The target is the archaeal large ribosomal subunit protein eL8, a small RNA-binding protein. The site in question combines helix faces with neighbouring loops, and the binder is an 86-residue minibinder.

Target sequence: MPSYVKFDVSEDLEDQTFEAVETARATGELRIGTNEVTKAVERRNAELVVIAEDVEPPEIVMHLPAICEEKDIPFTFVGKKDDLGRACGIDVYAASVAISEAGDAEDMIEEITDKVKTLKTTE

Starting binder: PSEEFRRETYEILKVAYKKAKKKARQVIAAFAELVELIRRGASEEEIERQKRLYLRLIDEYEFYAMLEQILRKAGDLEDVNLDGED

The predicted pose of the binder on its target:
Amino acid sequence: MPSYVKFDVSEDLEDQTFEAVETARATGELRIGTNEVTKAVERRNAELVVIAEDVEPPEIVMHLPAICEEKDIPFTFVGKKDDLGRACGIDVYAASVAISEAGDAEDMIEEITDKVKTLKTTE
Amino acid sequence: PSEEFRRETYEILKVAYKKAKKKARQVIAAFAELVELIRRGASEEEIERQKRLYLRLIDEYEFYAMLEQILRKAGDLEDVNLDGED
Repeated sequence: MPSYVKFDVSEDLEDQTFEAVETARATGELRIGTNEVTKAVERRNAELVVIAEDVEPPEIVMHLPAICEEKDIPFTFVGKKDDLGRACGIDVYAASVAISEAGDAEDMIEEITDKVKTLKTTE
Repeated sequence: PSEEFRRETYEILKVAYKKAKKKARQVIAAFAELVELIRRGASEEEIERQKRLYLRLIDEYEFYAMLEQILRKAGDLEDVNLDGED
């Protein structure tokens, strides 16, 4: 796992995360791209942050877990930035995305948030 | 795509690749400096200035990396290895 990947995400959790992103794209609001995600987190205008695990160099996204923890914003991971870009509805990769308005994804985000909280405390 | 288009696209791809590699090095350096400024308790103004530089370099890197991806798809060059190009 890259140094910025803080916990291991199951295939099921990854699939739930892609569905939440797609639903928020359709019915809510996304902030796409690392600069937009960073601004959304700093302004506490993010309900969930999604970070790709295959970002090179990792310094592109390395600050995100720390600022999300500081702002008490849940974050999770997906395996590939190309897949994240597709979930966002764009023809190029996305290294990270923030769901700023859940829309119909509210319950999905709550469930994802609970699951990642458990992963952080796995003992 | 035609052979001529692939050849022309390949030349542009080489430029985008080299620029992306340079920006990646700049992002790495800018992040390291940001971490150092925070560690030594630099002024809020200095830290904010370095953060803006770091984020700007990320944008520039992502632009060239995205351009690289677009060119690879358009020229049917997705499997081309550019490591070692000068």

On the target, the site includes helical residues Thr34, Asn35, Thr38, Glu42, Glu59, Ile60, Met62, His63 and Asp82, plus loop residues Glu56, Pro57, Asp91, Val92 and Tyr93. Every structure and every change in binding here comes from computation, not experiment. Each mutant is compared with the parent, meaning the best design so far, and all swaps are in the binder.

## Mutant 1

The binder gets p.Ile28Asn + p.Glu62Leu. The predicted outcome for binding is a large decline. In the parent, Ile28 on helix 1 rests against the target's Pro57 and Glu59, while Glu62 on helix 2 hydrogen-bonds to the target's Thr34. The mutant has no reliable bound structure. A greasy contact turns polar and a hydrogen-bonding group disappears, and either could be responsible.

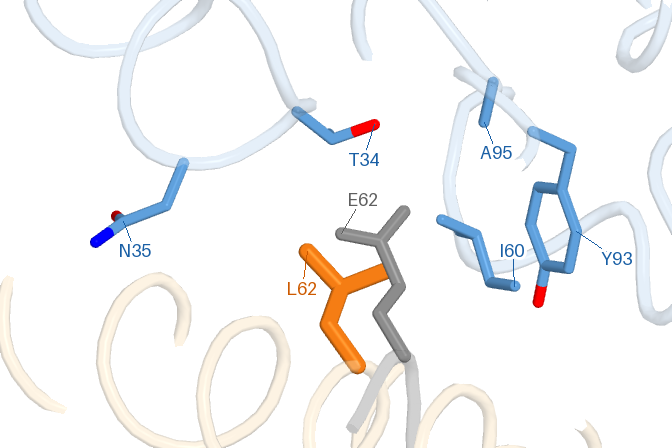
The p.Glu62Leu swap near Thr34, Asn35 and Ile60, with the old side chain in gray, the new one in orange and target residues in blue. Each close-up shows one of several predicted models, with close polar atoms joined by dashes; a bond that most other predictions lack is treated as absent in the text.

## Mutant 2

What happens to predicted binding with p.Ile58Val is that it goes down. Ile58, on helix 2, lies against the target's Thr34 and Ile60. Valine still reaches both, but being one carbon shorter it probably fills the space less well. The backbone of the binder's Leu55 also loses its hydrogen bond to the target's Asn35.

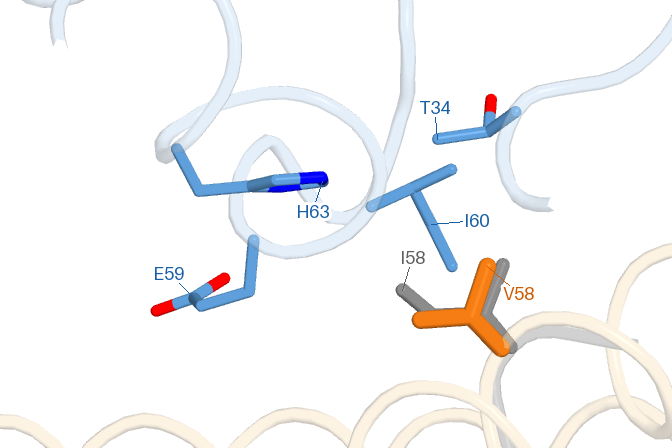
The p.Ile58Val swap beside target Thr34 and Ile60.

## Mutant 3

Here p.Ala24Ile + p.Gln69Lys renders the binder far less sticky toward the target in the model. Ala24, on helix 1, touches the target's Pro57. Gln69, on helix 2, leans on the target's Val92 and hydrogen-bonds to the Tyr93 backbone. No trustworthy pose emerges. Isoleucine may be too bulky, or lysine a poor substitute for the amide.

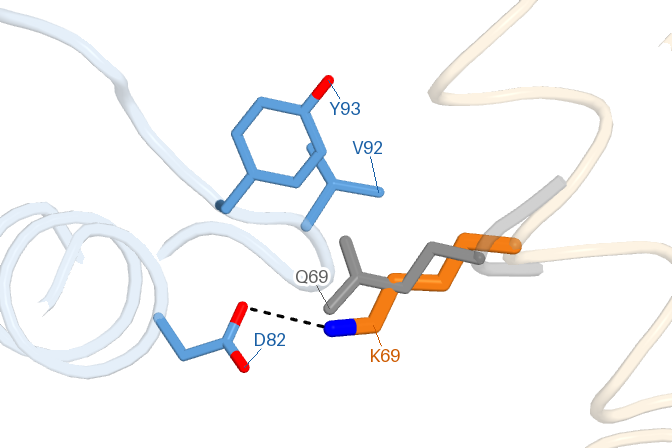
The p.Gln69Lys swap with target Asp82, Val92 and Tyr93.

## Mutant 4

With p.Val27Tyr, the binder is predicted to bind much less tightly. Val27 sits on helix 1 against the target's Glu59 and Ile60. The mutant cannot be placed with confidence, and my guess is that an aromatic ring overfills a space suited to a compact hydrophobe.

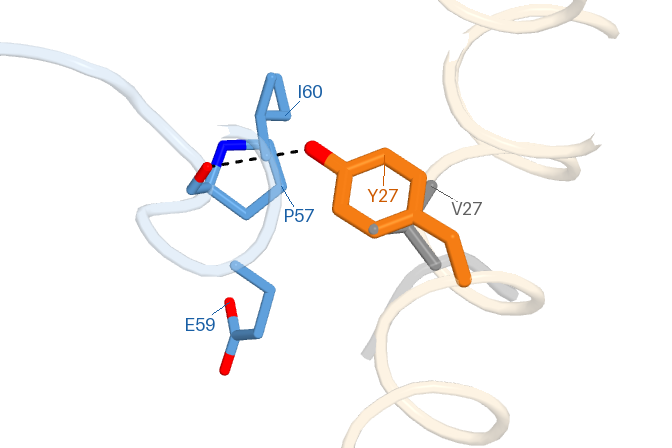
The p.Val27Tyr swap near target Pro57, Glu59 and Ile60.

## Mutant 5

The change is p.Asp59Glu + p.Ala65Phe, both on helix 2. The computed outcome is a steep decline. The binder's new Glu59 hydrogen-bonds to the target's Asn35, which aspartate only touched. Phe65 keeps alanine's contact with the target's Tyr93 and reaches Lys81 too. The binder's Gln69 now presses against Tyr93, while its Ile70 leaves the target's Val92. The large ring may dislodge the helix from this loop, though the swaps cannot be separated. Added contacts do not guarantee a better design.

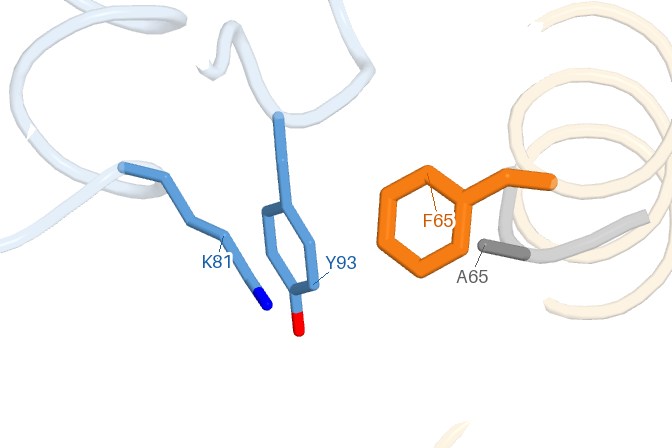
The p.Ala65Phe swap with target Lys81 and Tyr93.

## Mutant 6

What p.Leu55Thr does to modelled binding is send it sharply down. Leu55, on helix 2, covers the target's Thr38, and its backbone hydrogen-bonds to Asn35. Threonine only grazes Asn35. It is shorter, more polar and less comfortable in a helix, so it probably cannot bridge the gap.

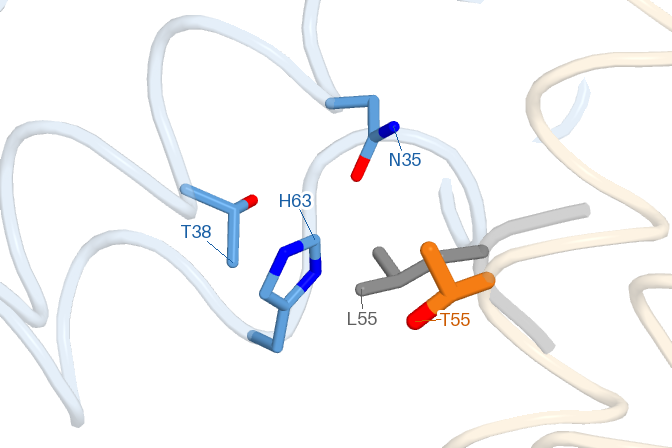
The p.Leu55Thr swap near target Asn35, Thr38 and His63.

## Mutant 7

In the prediction, p.Gln69Glu makes the binder less sticky. Glutamate keeps glutamine's contacts with the target's Val92 and Tyr93 backbone, and the binder's Glu62 even nestles against the target's Thr34. However, the new negative charge lies close to the target's Asp82. Since the shape hardly changes, repulsion is the likely cause.

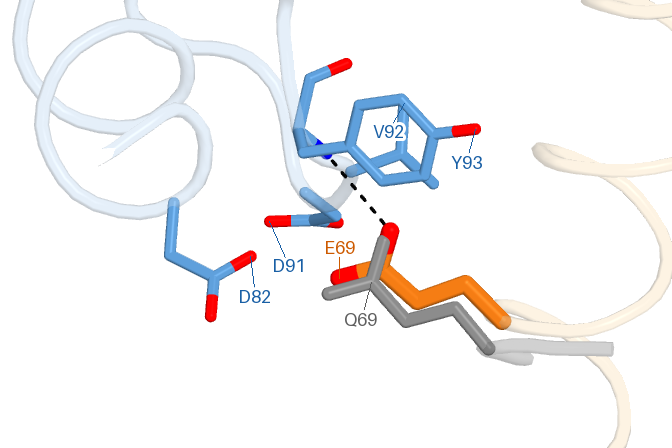
The p.Gln69Glu swap among target Asp82, Val92 and Tyr93.

## Mutant 8

With p.Lys51Tyr + p.Glu62Lys, the binder is expected to bind far less tightly. In the parent, Lys51 on helix 2 forms a salt bridge with the target's Glu42, and Glu62 hydrogen-bonds to the target's Thr34. No dependable complex is obtained. Tyrosine cannot form the salt bridge and lysine cannot accept a hydrogen bond, so both swaps are suspects.

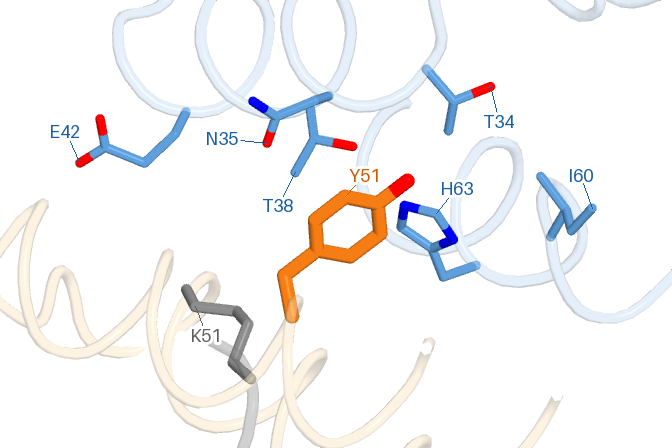
The p.Lys51Tyr swap near target Thr38, Glu42 and His63.

## Mutant 9

The binder takes p.Ile58Leu + p.Gln69Arg. The predicted result is a major decline, with no convincing pose. Leucine matches isoleucine in size but branches differently, which may spoil the fit against the target's Thr34 and Ile60. Arginine may be too long for glutamine's place by the target's Val92 and Tyr93.

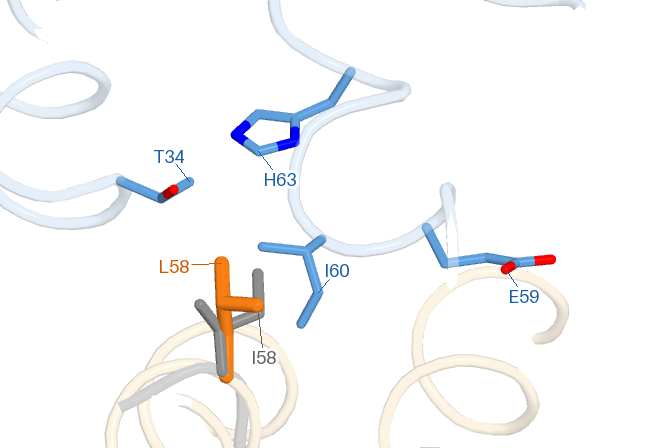
The p.Ile58Leu swap laid onto the parent's pose, with target Thr34 and Ile60.

## Mutant 10

What happens with p.Val27Asn + p.Met66Val is that computed binding drops a long way. Val27 normally meets the target's Glu59 and Ile60, and Met66 on helix 2 meets its Val92. The mutant's placement is uncertain. Asparagine may be too polar beside Ile60, or valine too short to reach Val92.

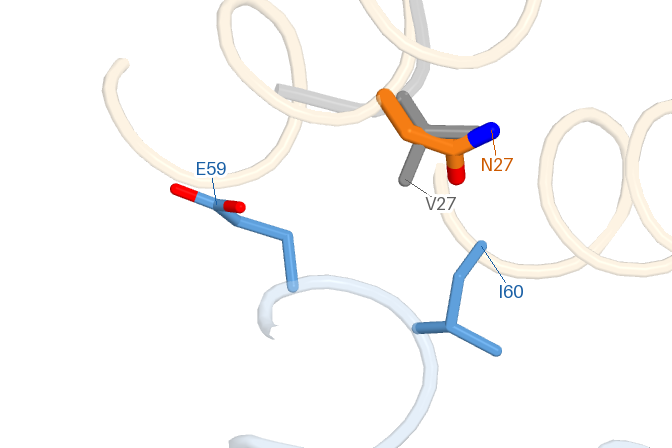
The p.Val27Asn swap beside target Glu59 and Ile60.

## Mutant 11

This time p.Ala65Ser renders the binder stickier in the model. Serine keeps alanine's contact with the target's Tyr93 and adds a hydrogen bond to it, while the binder's Met66 now also rests on Tyr93. A hydroxyl seems to supply a polar partner without crowding the loop. This mutant becomes the parent.

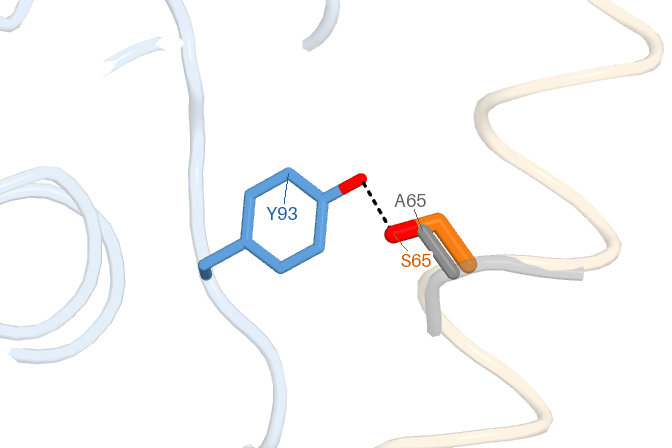
The p.Ala65Ser swap next to target Tyr93.

## Mutant 12

With p.Tyr61Ser, the binder is predicted to hold on much less tightly. Tyr61, on helix 2, lies over the target's Pro57 and Ile60 and hydrogen-bonds to the Glu56 backbone. Serine just brushes Ile60. The binder's Glu62 comes against Ile60, but Ser65 loses its hydrogen bond to the target's Tyr93. Evidently a hydroxyl alone cannot replace the ring's surface and reach.

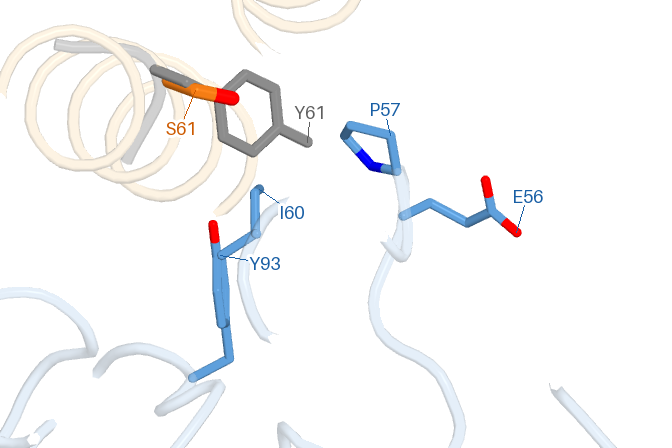
The p.Tyr61Ser swap with target Glu56, Pro57 and Ile60.

## Mutant 13

Helix 1 receives p.Val27Gln + p.Phe31Ile. The modelled outcome is a large decline. In the parent, Val27 contacts the target's Glu59 and Ile60, and Phe31 its Glu59 and Met62. No credible pose is found. Every replacement of Val27 has fared badly, consistent with a small nonpolar niche, but losing the ring at 31 could matter too.

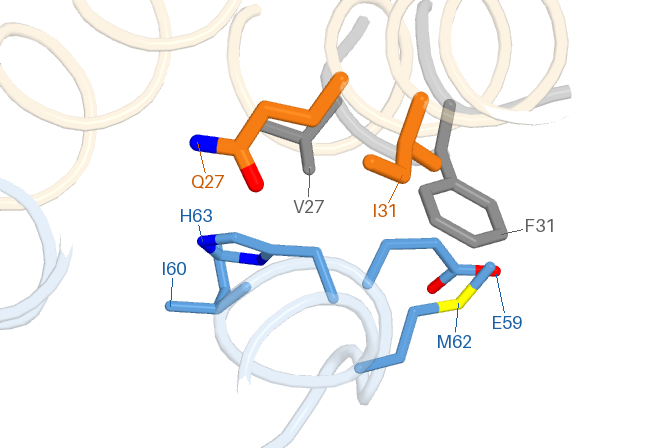
The p.Val27Gln + p.Phe31Ile swaps near target Glu59, Ile60 and Met62.

## Mutant 14

What happens to expected binding with p.Tyr61Arg is that it falls heavily. The complex is too uncertain to read contacts from. Arginine is long and can donate hydrogen bonds, so together with the serine result this suggests that the target's Pro57 and Ile60 favor the aromatic ring itself.

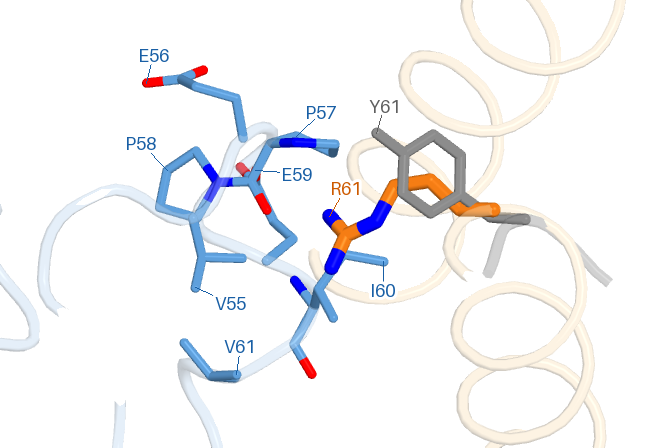
The p.Tyr61Arg swap laid onto the parent's pose, with target Glu56, Pro57 and Ile60.

## Mutant 15

In the model, p.Asp59Phe leaves the binder about as sticky as before. Phenylalanine touches the target's Asn35 just as aspartate does. The binder's Glu62 settles against the target's Thr34, but Ser65 and Met66 lose their packing with the target's Tyr93, and Gln69 loses a hydrogen bond that it makes to Asp82 in the current parent. Position 59 looks tolerant, which points suspicion in mutant 5 toward Phe65. The swap is not kept.

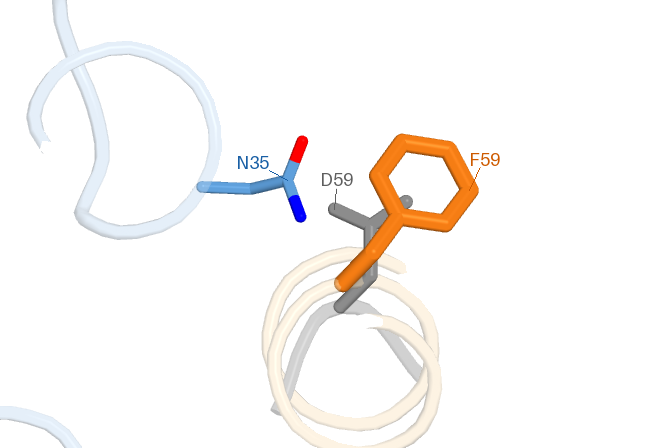
The p.Asp59Phe swap beside target Asn35.

## Mutant 16

With p.Phe31Tyr + p.Lys51Tyr, the binder is predicted to bind more tightly. Tyr31 preserves the ring contacts with the target's Glu59 and Met62. Lys51 hardly reaches the target's Glu42 in this parent, whereas Tyr51 hydrogen-bonds to it, and the binder's Leu55 gains contact with the target's His63. The new bond is a plausible explanation, but neither swap is tested alone. Since Tyr51 is tolerated here, Lys62 becomes the likelier problem in mutant 8. Both tyrosines are carried into the new parent.

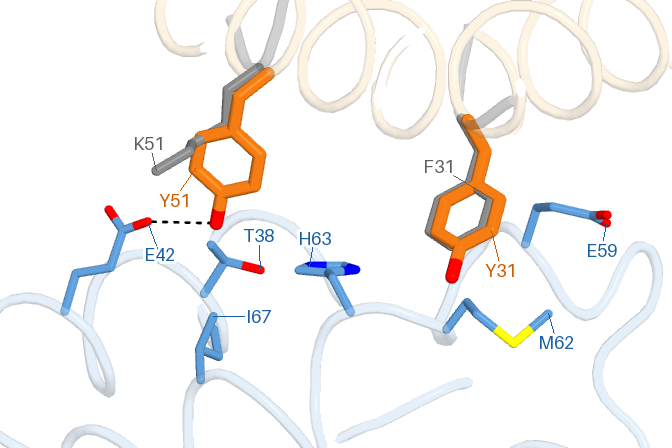
The p.Phe31Tyr + p.Lys51Tyr swaps with target Glu42, Glu59, Met62 and His63.

## Mutant 17

The swap is p.Met66Arg. The computed outcome is essentially no change. Arginine lies along the target's Val92 and Tyr93 as methionine does, and adds a hydrogen bond to the Tyr93 backbone. Its long stem probably stands in for methionine, while the bond may only repay the cost of pulling a charge from water. The parent keeps Met66.

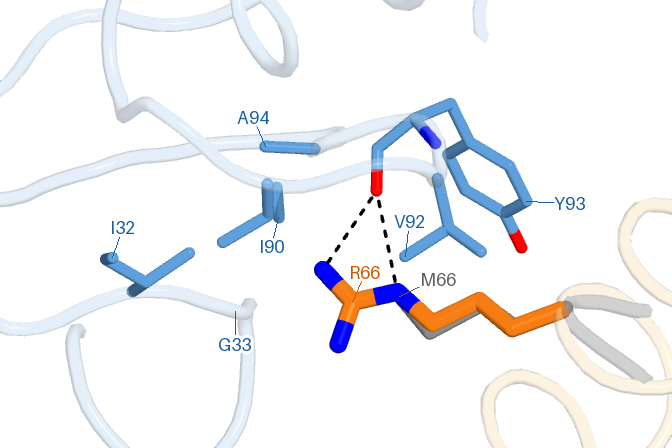
The p.Met66Arg swap against target Val92 and Tyr93.

## Mutant 18

What p.Ser65Pro does to predicted binding is bring it far down. Proline still touches the target's Tyr93 but cannot hydrogen-bond to it. Although the binder's Glu62 gains packing against the target's Thr34, Met66 loses Tyr93, Gln69 its bond to Asp82, and Ile70 its contact with Val92. Such widespread losses suggest that proline distorts helix 2.

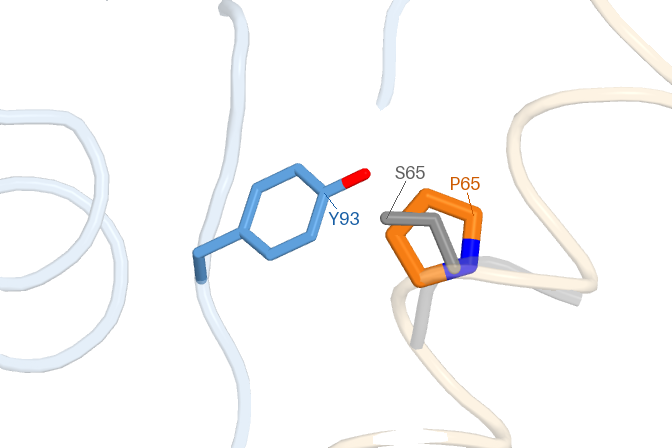
The p.Ser65Pro swap next to target Tyr93.

## Mutant 19

Here p.Tyr51Ile + p.Ile58Leu makes the binder much less sticky in the model. Ile51 gives up the hydrogen bond to the target's Glu42 and finds no stable partner. Leu58 keeps the target's Ile60 but loses Thr34, and the binder's Glu62 rests against Gly33 and Thr34. The binder's Leu55 also leaves the target's His63, and Tyr61 lets go of Glu56 and Pro57. The middle of the interface seems to shift, and either swap could be the cause.

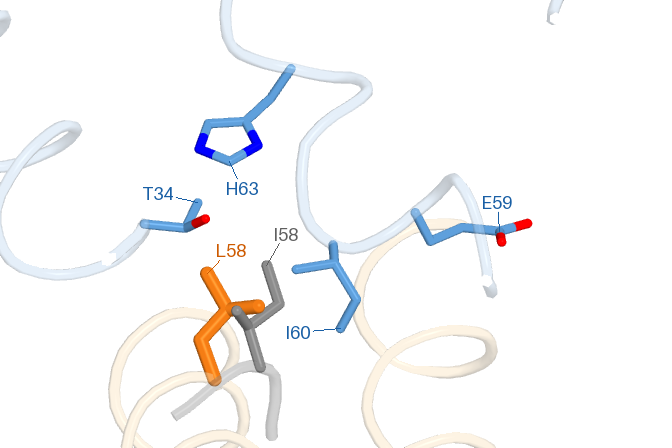
The p.Ile58Leu swap with target Thr34, Ile60 and His63.

## What the target wants

The best design is mutant 16, carrying p.Phe31Tyr + p.Lys51Tyr + p.Ala65Ser. It has a confidently modelled interface and is predicted to bind far better than the starting binder.

Final binder: PSEEFRRETYEILKVAYKKAKKKARQVIAAYAELVELIRRGASEEEIERQYRLYLRLIDEYEFYSMLEQILRKAGDLEDVNLDGED

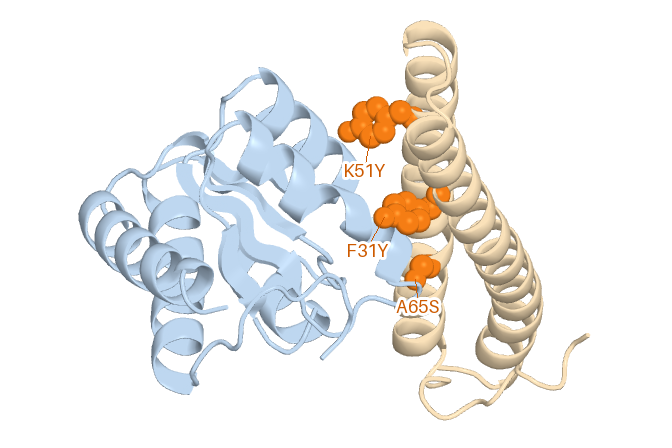
The whole final complex, with the target in pale blue, the binder in pale orange and side chains that differ from the start as orange spheres.

The predictions favor close-fitting, largely nonpolar cover over the target's Pro57 to His63 stretch and nearby Thr34 and Thr38. On the binder, that means compact Val27, Leu55, Ile58 and the ring of Tyr61, with the best design also keeping Ala24, Ile28 and an aromatic at 31. The binder's Tyr54 hydrogen-bonds to the target's His63 and Glu59 backbone, but is never varied.

Around that core, the predictions favor well-placed polar groups: binder Tyr51 toward target Glu42, Glu62 toward Thr34, small Ser65 toward Tyr93, and neutral Gln69 between Asp82 and the Tyr93 backbone. The evidence at 51 and 62 comes only from paired swaps. A long side chain at 66, methionine or arginine, suits the target's Val92 and Tyr93, with the binder's untested Ile70 and Lys73 completing the hold on that loop. Position 59 appears to allow some freedom.

They disfavor bulk at 27, shorter side chains at 55 or 58, loss of the ring at 61, proline and probably large rings at 65, and a negative charge at 69 beside the target's Asp82.